# Substitutions in a minibinder against a bacterial DUF2378 family protein

Target, a DUF2378 family protein: MVELRGKFIFLTCSLMGLYKTKQEEADQIIKEKTGKGFKELDPEGWYDLEIYRAVVEKYREASISKDRAYTTLGQKIYPTIHATVGLPKHLLENPLEFLKFEAEGYKENVRGDGIIPRKFLKTVEGEVIIQAINPDIIDKTVEGVFMGIMDLCQVKNYKIEKLEDSTYRITWSK

Starting minibinder: MTLAERIRESGESTVAALFSFFGGGPYTDPSSVREILLLLVEDEDEEISEEELDELARELAEAMREARQ

Predicted starting complex, target first:
């Protein structure tokens, strides 16, 4: 069994708030599985990854960009957190530091059988190669997560390339 | 229903839930509200002008502050 922190289920559900019917459908799934509405989830509580998958599928159903909905969701995660509570300034100033923060966050926020920590294969100025092996629903969003990180760092001309073996090459210029 | 009408109907509850859940509180300024609105509308077909987005952000931020009082 794989679990993740409740804050990601809440965040996904809240991001479909302009699509009230779909949000209500997602909220009902959360109530049936947890006994709580999405606003009452414990942000640091552990919830079944299958609840997250079901809520993400409702997000996708609400999105007009079906093919890109998973990437778009991933891209909104860190910018939404930053807009609500603020992220440490040193992360916003250095893509490598922020990517390390994501890697540590993954370790702290996802648990269970077969969870593999991020692995940095290359870390030089303007380039990171990171192996990010994820459960399937998280894997669909992970490229977007990296995009959101790079957006927040305000770097120019960043590129994210998926390589073999769940590996990503992230490059940017200052 | 237009995107602006949808924001007026559901935007306050959405933005307020985000701030409440993450502990940011209801004392949000319009620029923070605007950033969240921008994230909510990013993948919509319907465009919303910068001026209308600014106005909606101010309206929602004020509504959230008044609800606190």
């Amino acid at each position: 069994m794989v679990e993740l922190r409740g804050k990601f289920i809440f965040l996904t559900c809240s991001l479909m708030g302009l699509y009230k019917t779909k949000q209500e459908e997602a909220d009902q799934i959360i109530k049936e599985k947890t006994g709580k509405g999405f606003k009452e989830l414990d942000p640091e509580g552990w919830y079944d990854l299958e609840i997250y998958r079901a809520v993400v599928e409702k997000y996708r159903e609400a999105s007009i960009s079906k093919d890109r909905a998973y990437t778009t969701l991933g891209q909104k995660i860190y910018p939404t957190i930053h807009a609500t509570v603020g992220l440490p300034k040193h992360l916003l100033e250095n893509p490598l530091e922020f990517l390390k923060f994501e890697a540590e966050g993954y370790k702290e926020n996802v648990r269970g059988d077969g969870i593999i920590p991020r692995k940095f294969l290359k870390t030089v100025e303007g380039e990171v190669i990171i192996q990010a092996i994820n459960p399937d629903i998280i894997d669909k969003t992970v490229e977007g997560v990296f995009m959101g990180i790079m957006d927040l760092c305000q770097v120019k001309n960043y590129k994210i390339e998926k390589l073999e073996d769940s590996t990503y090459r992230i490059t940017w210029s200052k | 229903m237009t995107l602006a009408e949808r924001i007026r109907e559901s935007g306050e509850s959405t933005v307020a839930a985000l701030f409440s859940f993450f502990g940011g509180g209801p004392y949000t300024d319009p620029s923070s509200v605007r950033e969240i609105l921008l994230l909510l509308v990013e993948d919509e077909d319907e465009e919303i002008s910068e001026e209308e987005l600014d106005e909606l952000a101010r309206e929602l931020a004020e509504a959230m502050r008044e609800a606190r009082q």

All structures and effects on binding were computed rather than measured, with each outcome judged from a predicted interface.

## Round 1: F22E and D43I

The starting binder received F to E at position 22 and D to I at position 43. F22 had touched target F10 and L11, while D43 met target T72 and salt-bridged target K76. Seemingly, predicted affinity was lower than that of the starting design, which remained the incumbent.

E22 paired with target K7 but approached the like-charged target E44, and I43 found no steady partner. Lost packing, repulsion and the missing K76 bridge could each have contributed.

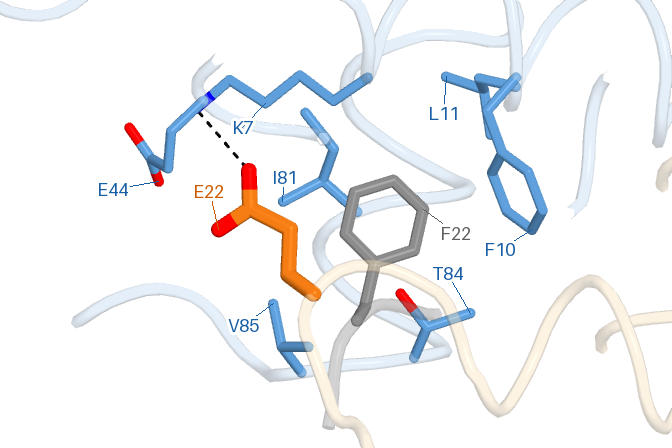
F to E at position 22 near target K7, F10 and E44, with the old side chain gray, the new orange and target residues blue. Here and below, any dashes link polar atoms that lie close in one sampled model; the text follows the consensus of the predictions, so the two can differ.

## Round 2: I7V and F21E

I to V at position 7 accompanied F to E at position 21. I7 had contacted target L18, and F21 target K7, F10, L41 and P43. Once these were introduced, the modelled interaction weakened. V7 kept its contact, but E21 reached only target F10, suggesting that a carboxylate filled this site poorly.

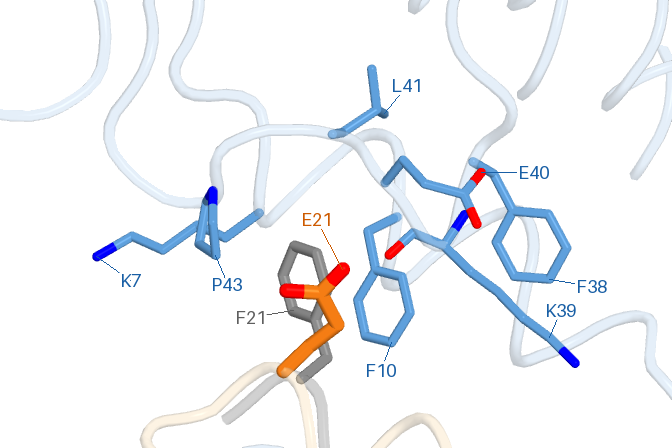
F to E at position 21, near target K7, F10, L41 and P43.

## Round 3: F19W and L39E

The substitutions were F to W at position 19, beside target T84, and L to E at position 39, against target P79 and T80. The pair's predicted status was affinity greatly diminished versus the incumbent. W19 still met T84. E39 retained a backbone hydrogen bond to target K76 but lost the leucine's packing, a plausible cause.

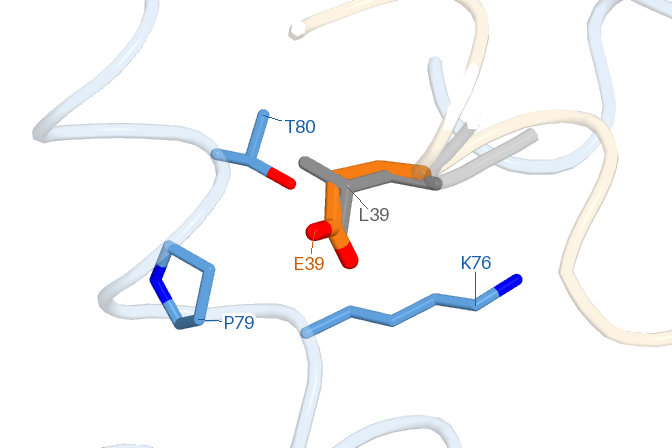
L to E at position 39, near target K76, P79 and T80.

## Round 4: R6K and F19Y

R to K at position 6 came with F to Y at position 19. R6 had touched target L18 and Y19, hydrogen-bonding to the former's backbone, and F19 had touched target T84. Predicted affinity appeared higher, and this variant became the incumbent.

K6 retained only target Y19, and binder Y19 stayed against T84. Binder V41 and E42 gained backbone hydrogen bonds to target K76 and Y19, respectively. A better-seated loop may have helped, but neither substitution was isolated.

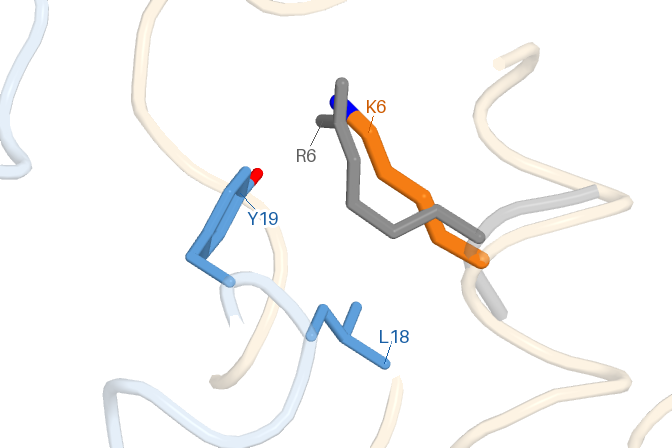
R to K at position 6, near target L18 and Y19.

## Round 5: L18M and E44D

L to M at position 18 was paired with E to D at position 44. The leucine had rested on target F10, S14 and T80, while the glutamate grazed target I64 and S65. With both introduced, the modelled interaction persisted about unaltered, and neither was kept. M18 preserved those contacts; new hydrogen bonds from D44 to target S65 brought no evident benefit.

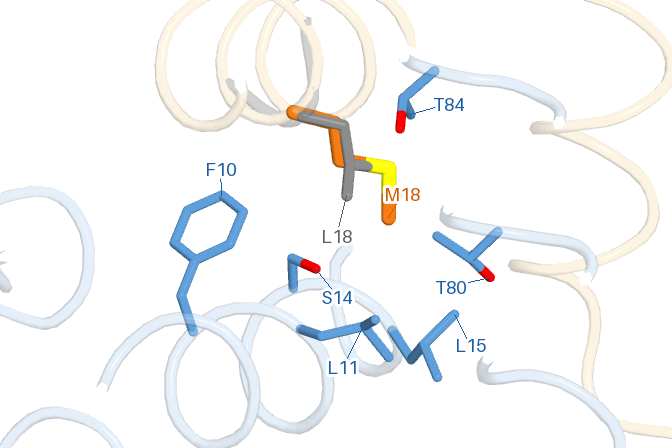
L to M at position 18, near target F10, S14 and T80.

## Round 6: K6R and L18M

K to R at position 6, beside target Y19, joined L to M at position 18, against target F10, S14 and T80. Predicted affinity was roughly retained, and the incumbent stood. R6 recovered its hydrogen bond to target L18, while M18 lost F10. The tolerated reversal hinted that lysine was not essential to the earlier gain.

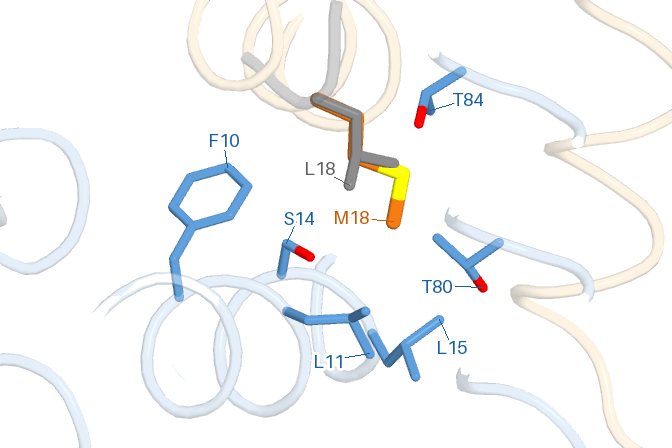
L to M at position 18, amid target F10, S14, L15 and T80.

## Round 7: I7L and L39D

This round combined I to L at position 7, on target L18, with L to D at position 39, on target K76, P79 and T80. Seemingly, computed affinity was lower than the incumbent's. L7 kept its partner. D39 hydrogen-bonded to T80 but left P79, suggesting that polar bonds could not replace hydrophobic packing there.

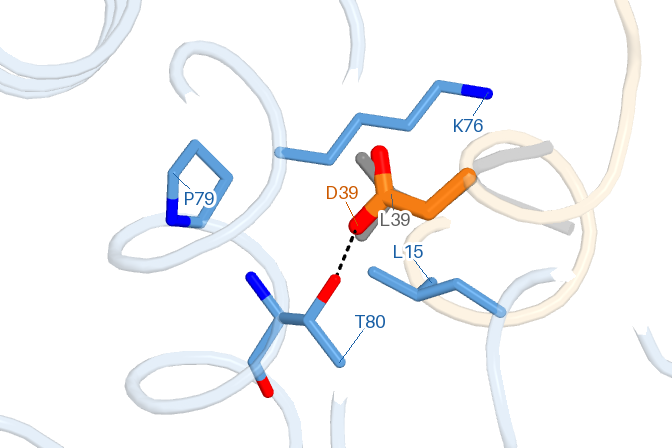
L to D at position 39, near target K76, P79 and T80.

## Round 8: L18F and Y19I

L to F at position 18 and Y to I at position 19 altered neighbors, the first touching target F10, S14 and T80, the second target T84. Once they were introduced, the modelled interaction weakened sharply. F18 additionally reached target L15, whereas I19 had no stable contact. Crowding at 18 or losing the ring at 19 may have been responsible.

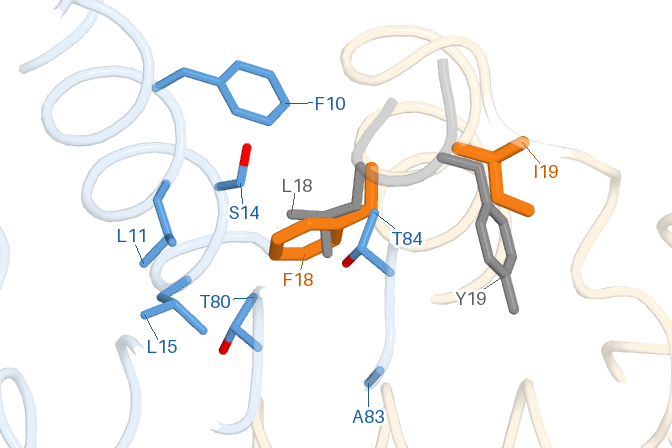
L to F at position 18 and Y to I at position 19, near target F10, L15 and T84.

## Round 9: A17W and E42V

A to W at position 17 accompanied E to V at position 42. A17 had touched target K39, and E42 had hydrogen-bonded to target Y19 and S63. The predicted status was affinity approximately retained, so neither advanced. W17 still met K39. V42 kept the backbone bond to target Y19 and added packing against target Y59, perhaps offsetting its lost S63 bond.

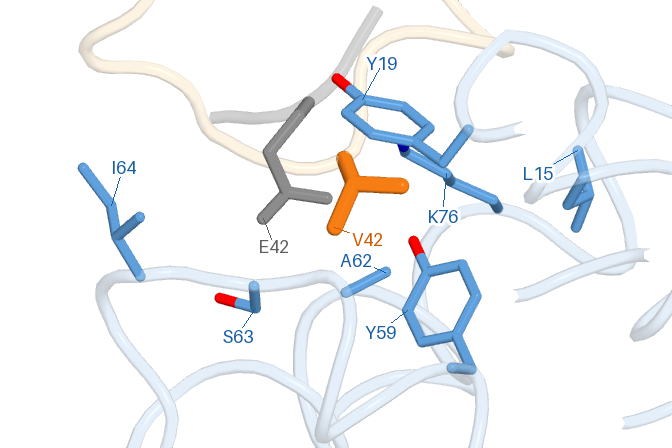
E to V at position 42, near target Y19, Y59 and S63.

## Round 10: L3M and S10Q

Next came L to M at position 3, which grazed target L18, and S to Q at position 10, which touched target K20. Predicted affinity seemed about the same, and the incumbent remained. M3 stayed peripheral, and Q10 added target L18, apparently to little effect.

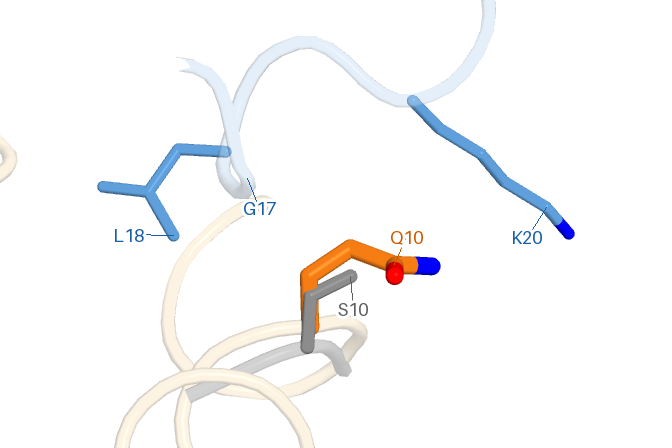
S to Q at position 10, near target G17, L18 and K20.

## Round 11: G11V and G24F

G to V at position 11 and G to F at position 24 replaced two glycines, the first skimming target L18, the second target T84 and V85. With both in place, the modelled interaction weakened greatly. The new side chains packed against those residues, but binder K6, T14 and L18 lost contacts, suggesting that added bulk displaced the first helix.

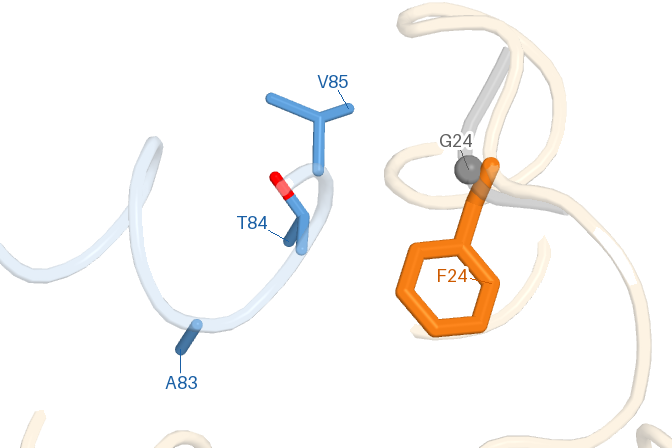
G to F at position 24, near target A83, T84 and V85.

## Round 12: F21M and E42V

F to M at position 21, against target K7, F10, L41 and P43, joined E to V at position 42, against target Y19 and S63. Computed affinity was essentially retained, leaving the incumbent in place. M21 kept only F10 and P43, while V42 added target Y59 and A62, possibly in compensation.

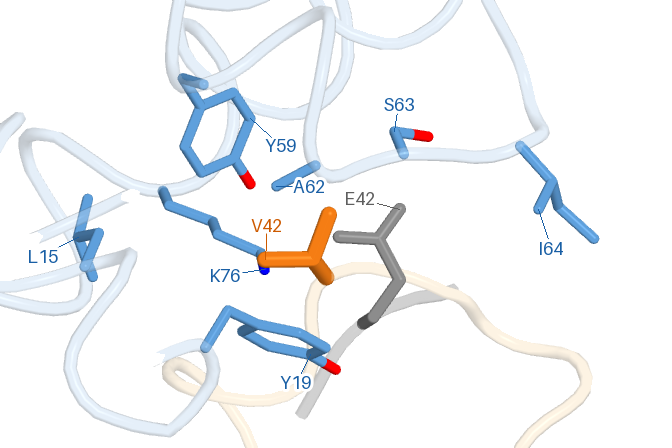
E to V at position 42, near target Y19, Y59, A62 and S63.

## Round 13: S10T and D43H

S to T at position 10 came with D to H at position 43. S10 had touched target K20, and D43 had hydrogen-bonded to target T72. Predicted affinity appeared far lower than the incumbent's. T10 gained a hydrogen bond to the backbone of target G17, but H43 merely rested against T72, and binder V41 lost its bond to target K76. Removing the aspartate may have unsettled the loop.

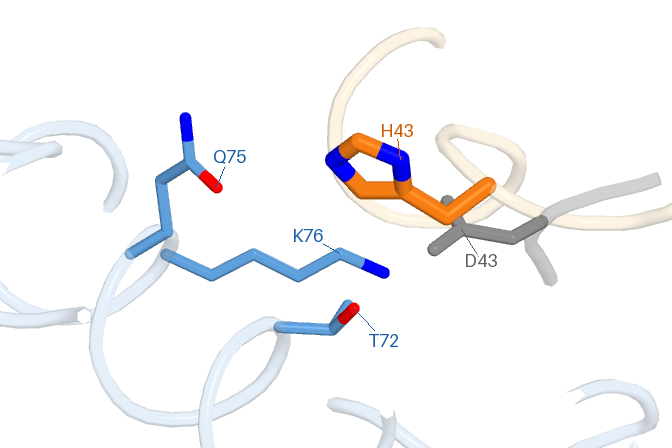
D to H at position 43, near target T72, Q75 and K76.

## Round 14: S10N and F21Y

S to N at position 10, beside target K20, accompanied F to Y at position 21, against target K7, F10, L41 and P43. Once these were introduced, the modelled interaction strengthened, and the variant became the incumbent.

N10 shifted to target L18. Y21 kept the ring's contacts, added target K39 and hydrogen-bonded to the backbone of target L41. Its hydroxyl plausibly supplied an anchor without sacrificing packing, although N10 may have shared the credit.

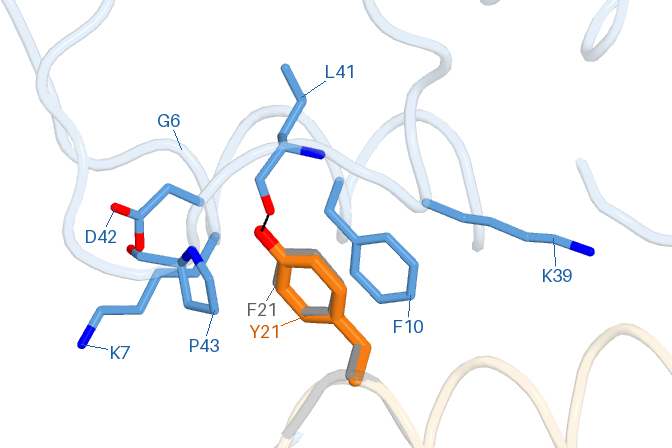
F to Y at position 21, near target K7, F10, K39, L41 and P43.

## Round 15: G11A and F22L

The substitutions were G to A at position 11, brushing target L18, and F to L at position 22, against target K7, F10 and T84. Their predicted status was affinity diminished versus the incumbent. A11 still made only glancing contact, and L22 kept just T84, suggesting that leucine could not span the ring's site.

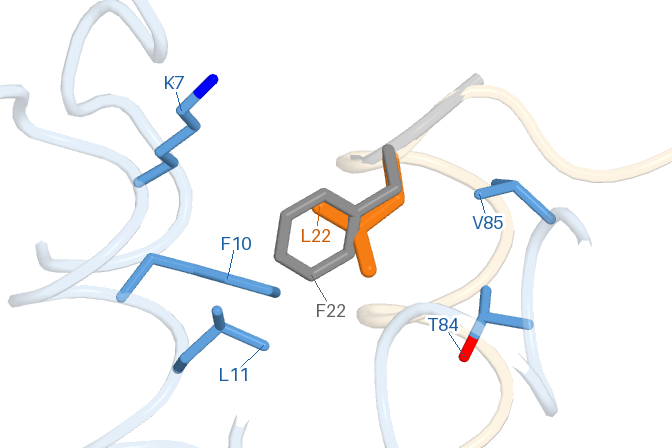
F to L at position 22, near target K7, F10 and T84.

## Round 16: G11A and L18M

G to A at position 11, near target L18, was combined with L to M at position 18, on target F10, S14 and T80. Seemingly, predicted affinity was lower than the incumbent's. M18 added target L15 and T84, but binder V41 and E42 lost backbone hydrogen bonds. Since methionine had been tolerated earlier, alanine was the likelier cause, though its marginal contact did not explain why.

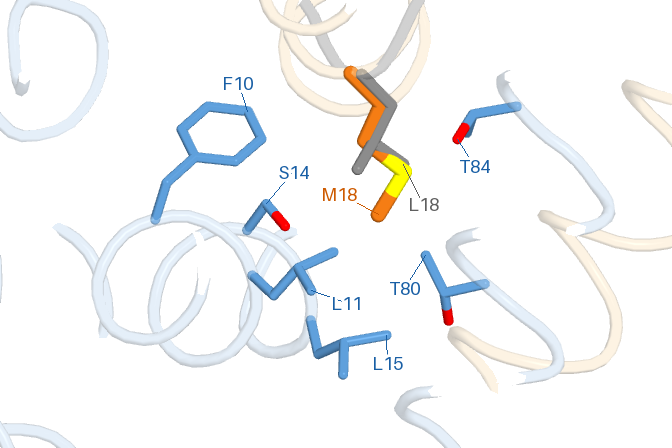
L to M at position 18, near target F10, L15, T80 and T84.

## The resulting design and the target's preferences

The best design came from round 14 and carried K6, N10, Y19 and Y21. Its interface was confidently modelled, and its predicted binding exceeded that of the starting design.

Final sequence: MTLAEKIRENGESTVAALYSYFGGGPYTDPSSVREILLLLVEDEDEEISEEELDELARELAEAMREARQ

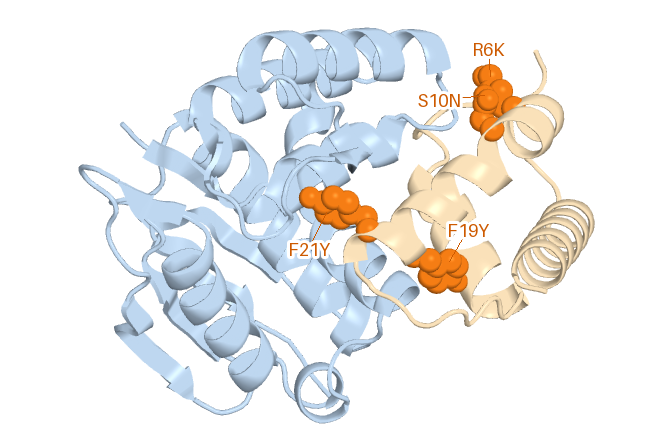
The final complex, with the target pale blue, the binder pale orange and side chains differing from the start as orange spheres.

Because substitutions came in pairs, individual preferences remained inferences. In the binder's first helix, the predictions favored leucine or methionine at 18, tyrosine at 21 and phenylalanine at 22 around target F10, with tyrosine at 19 against target T84. Further along, they favored leucine at 39 on target P79 and T80, and aspartate at 43, which in the final design hydrogen-bonded to target T72 and salt-bridged target R68.

Binder positions 3, 6, 17, 42 and 44 appeared tolerant. The predictions disfavored acidic side chains at 21, 22 or 39, replacement of D43, and enlargement of G11.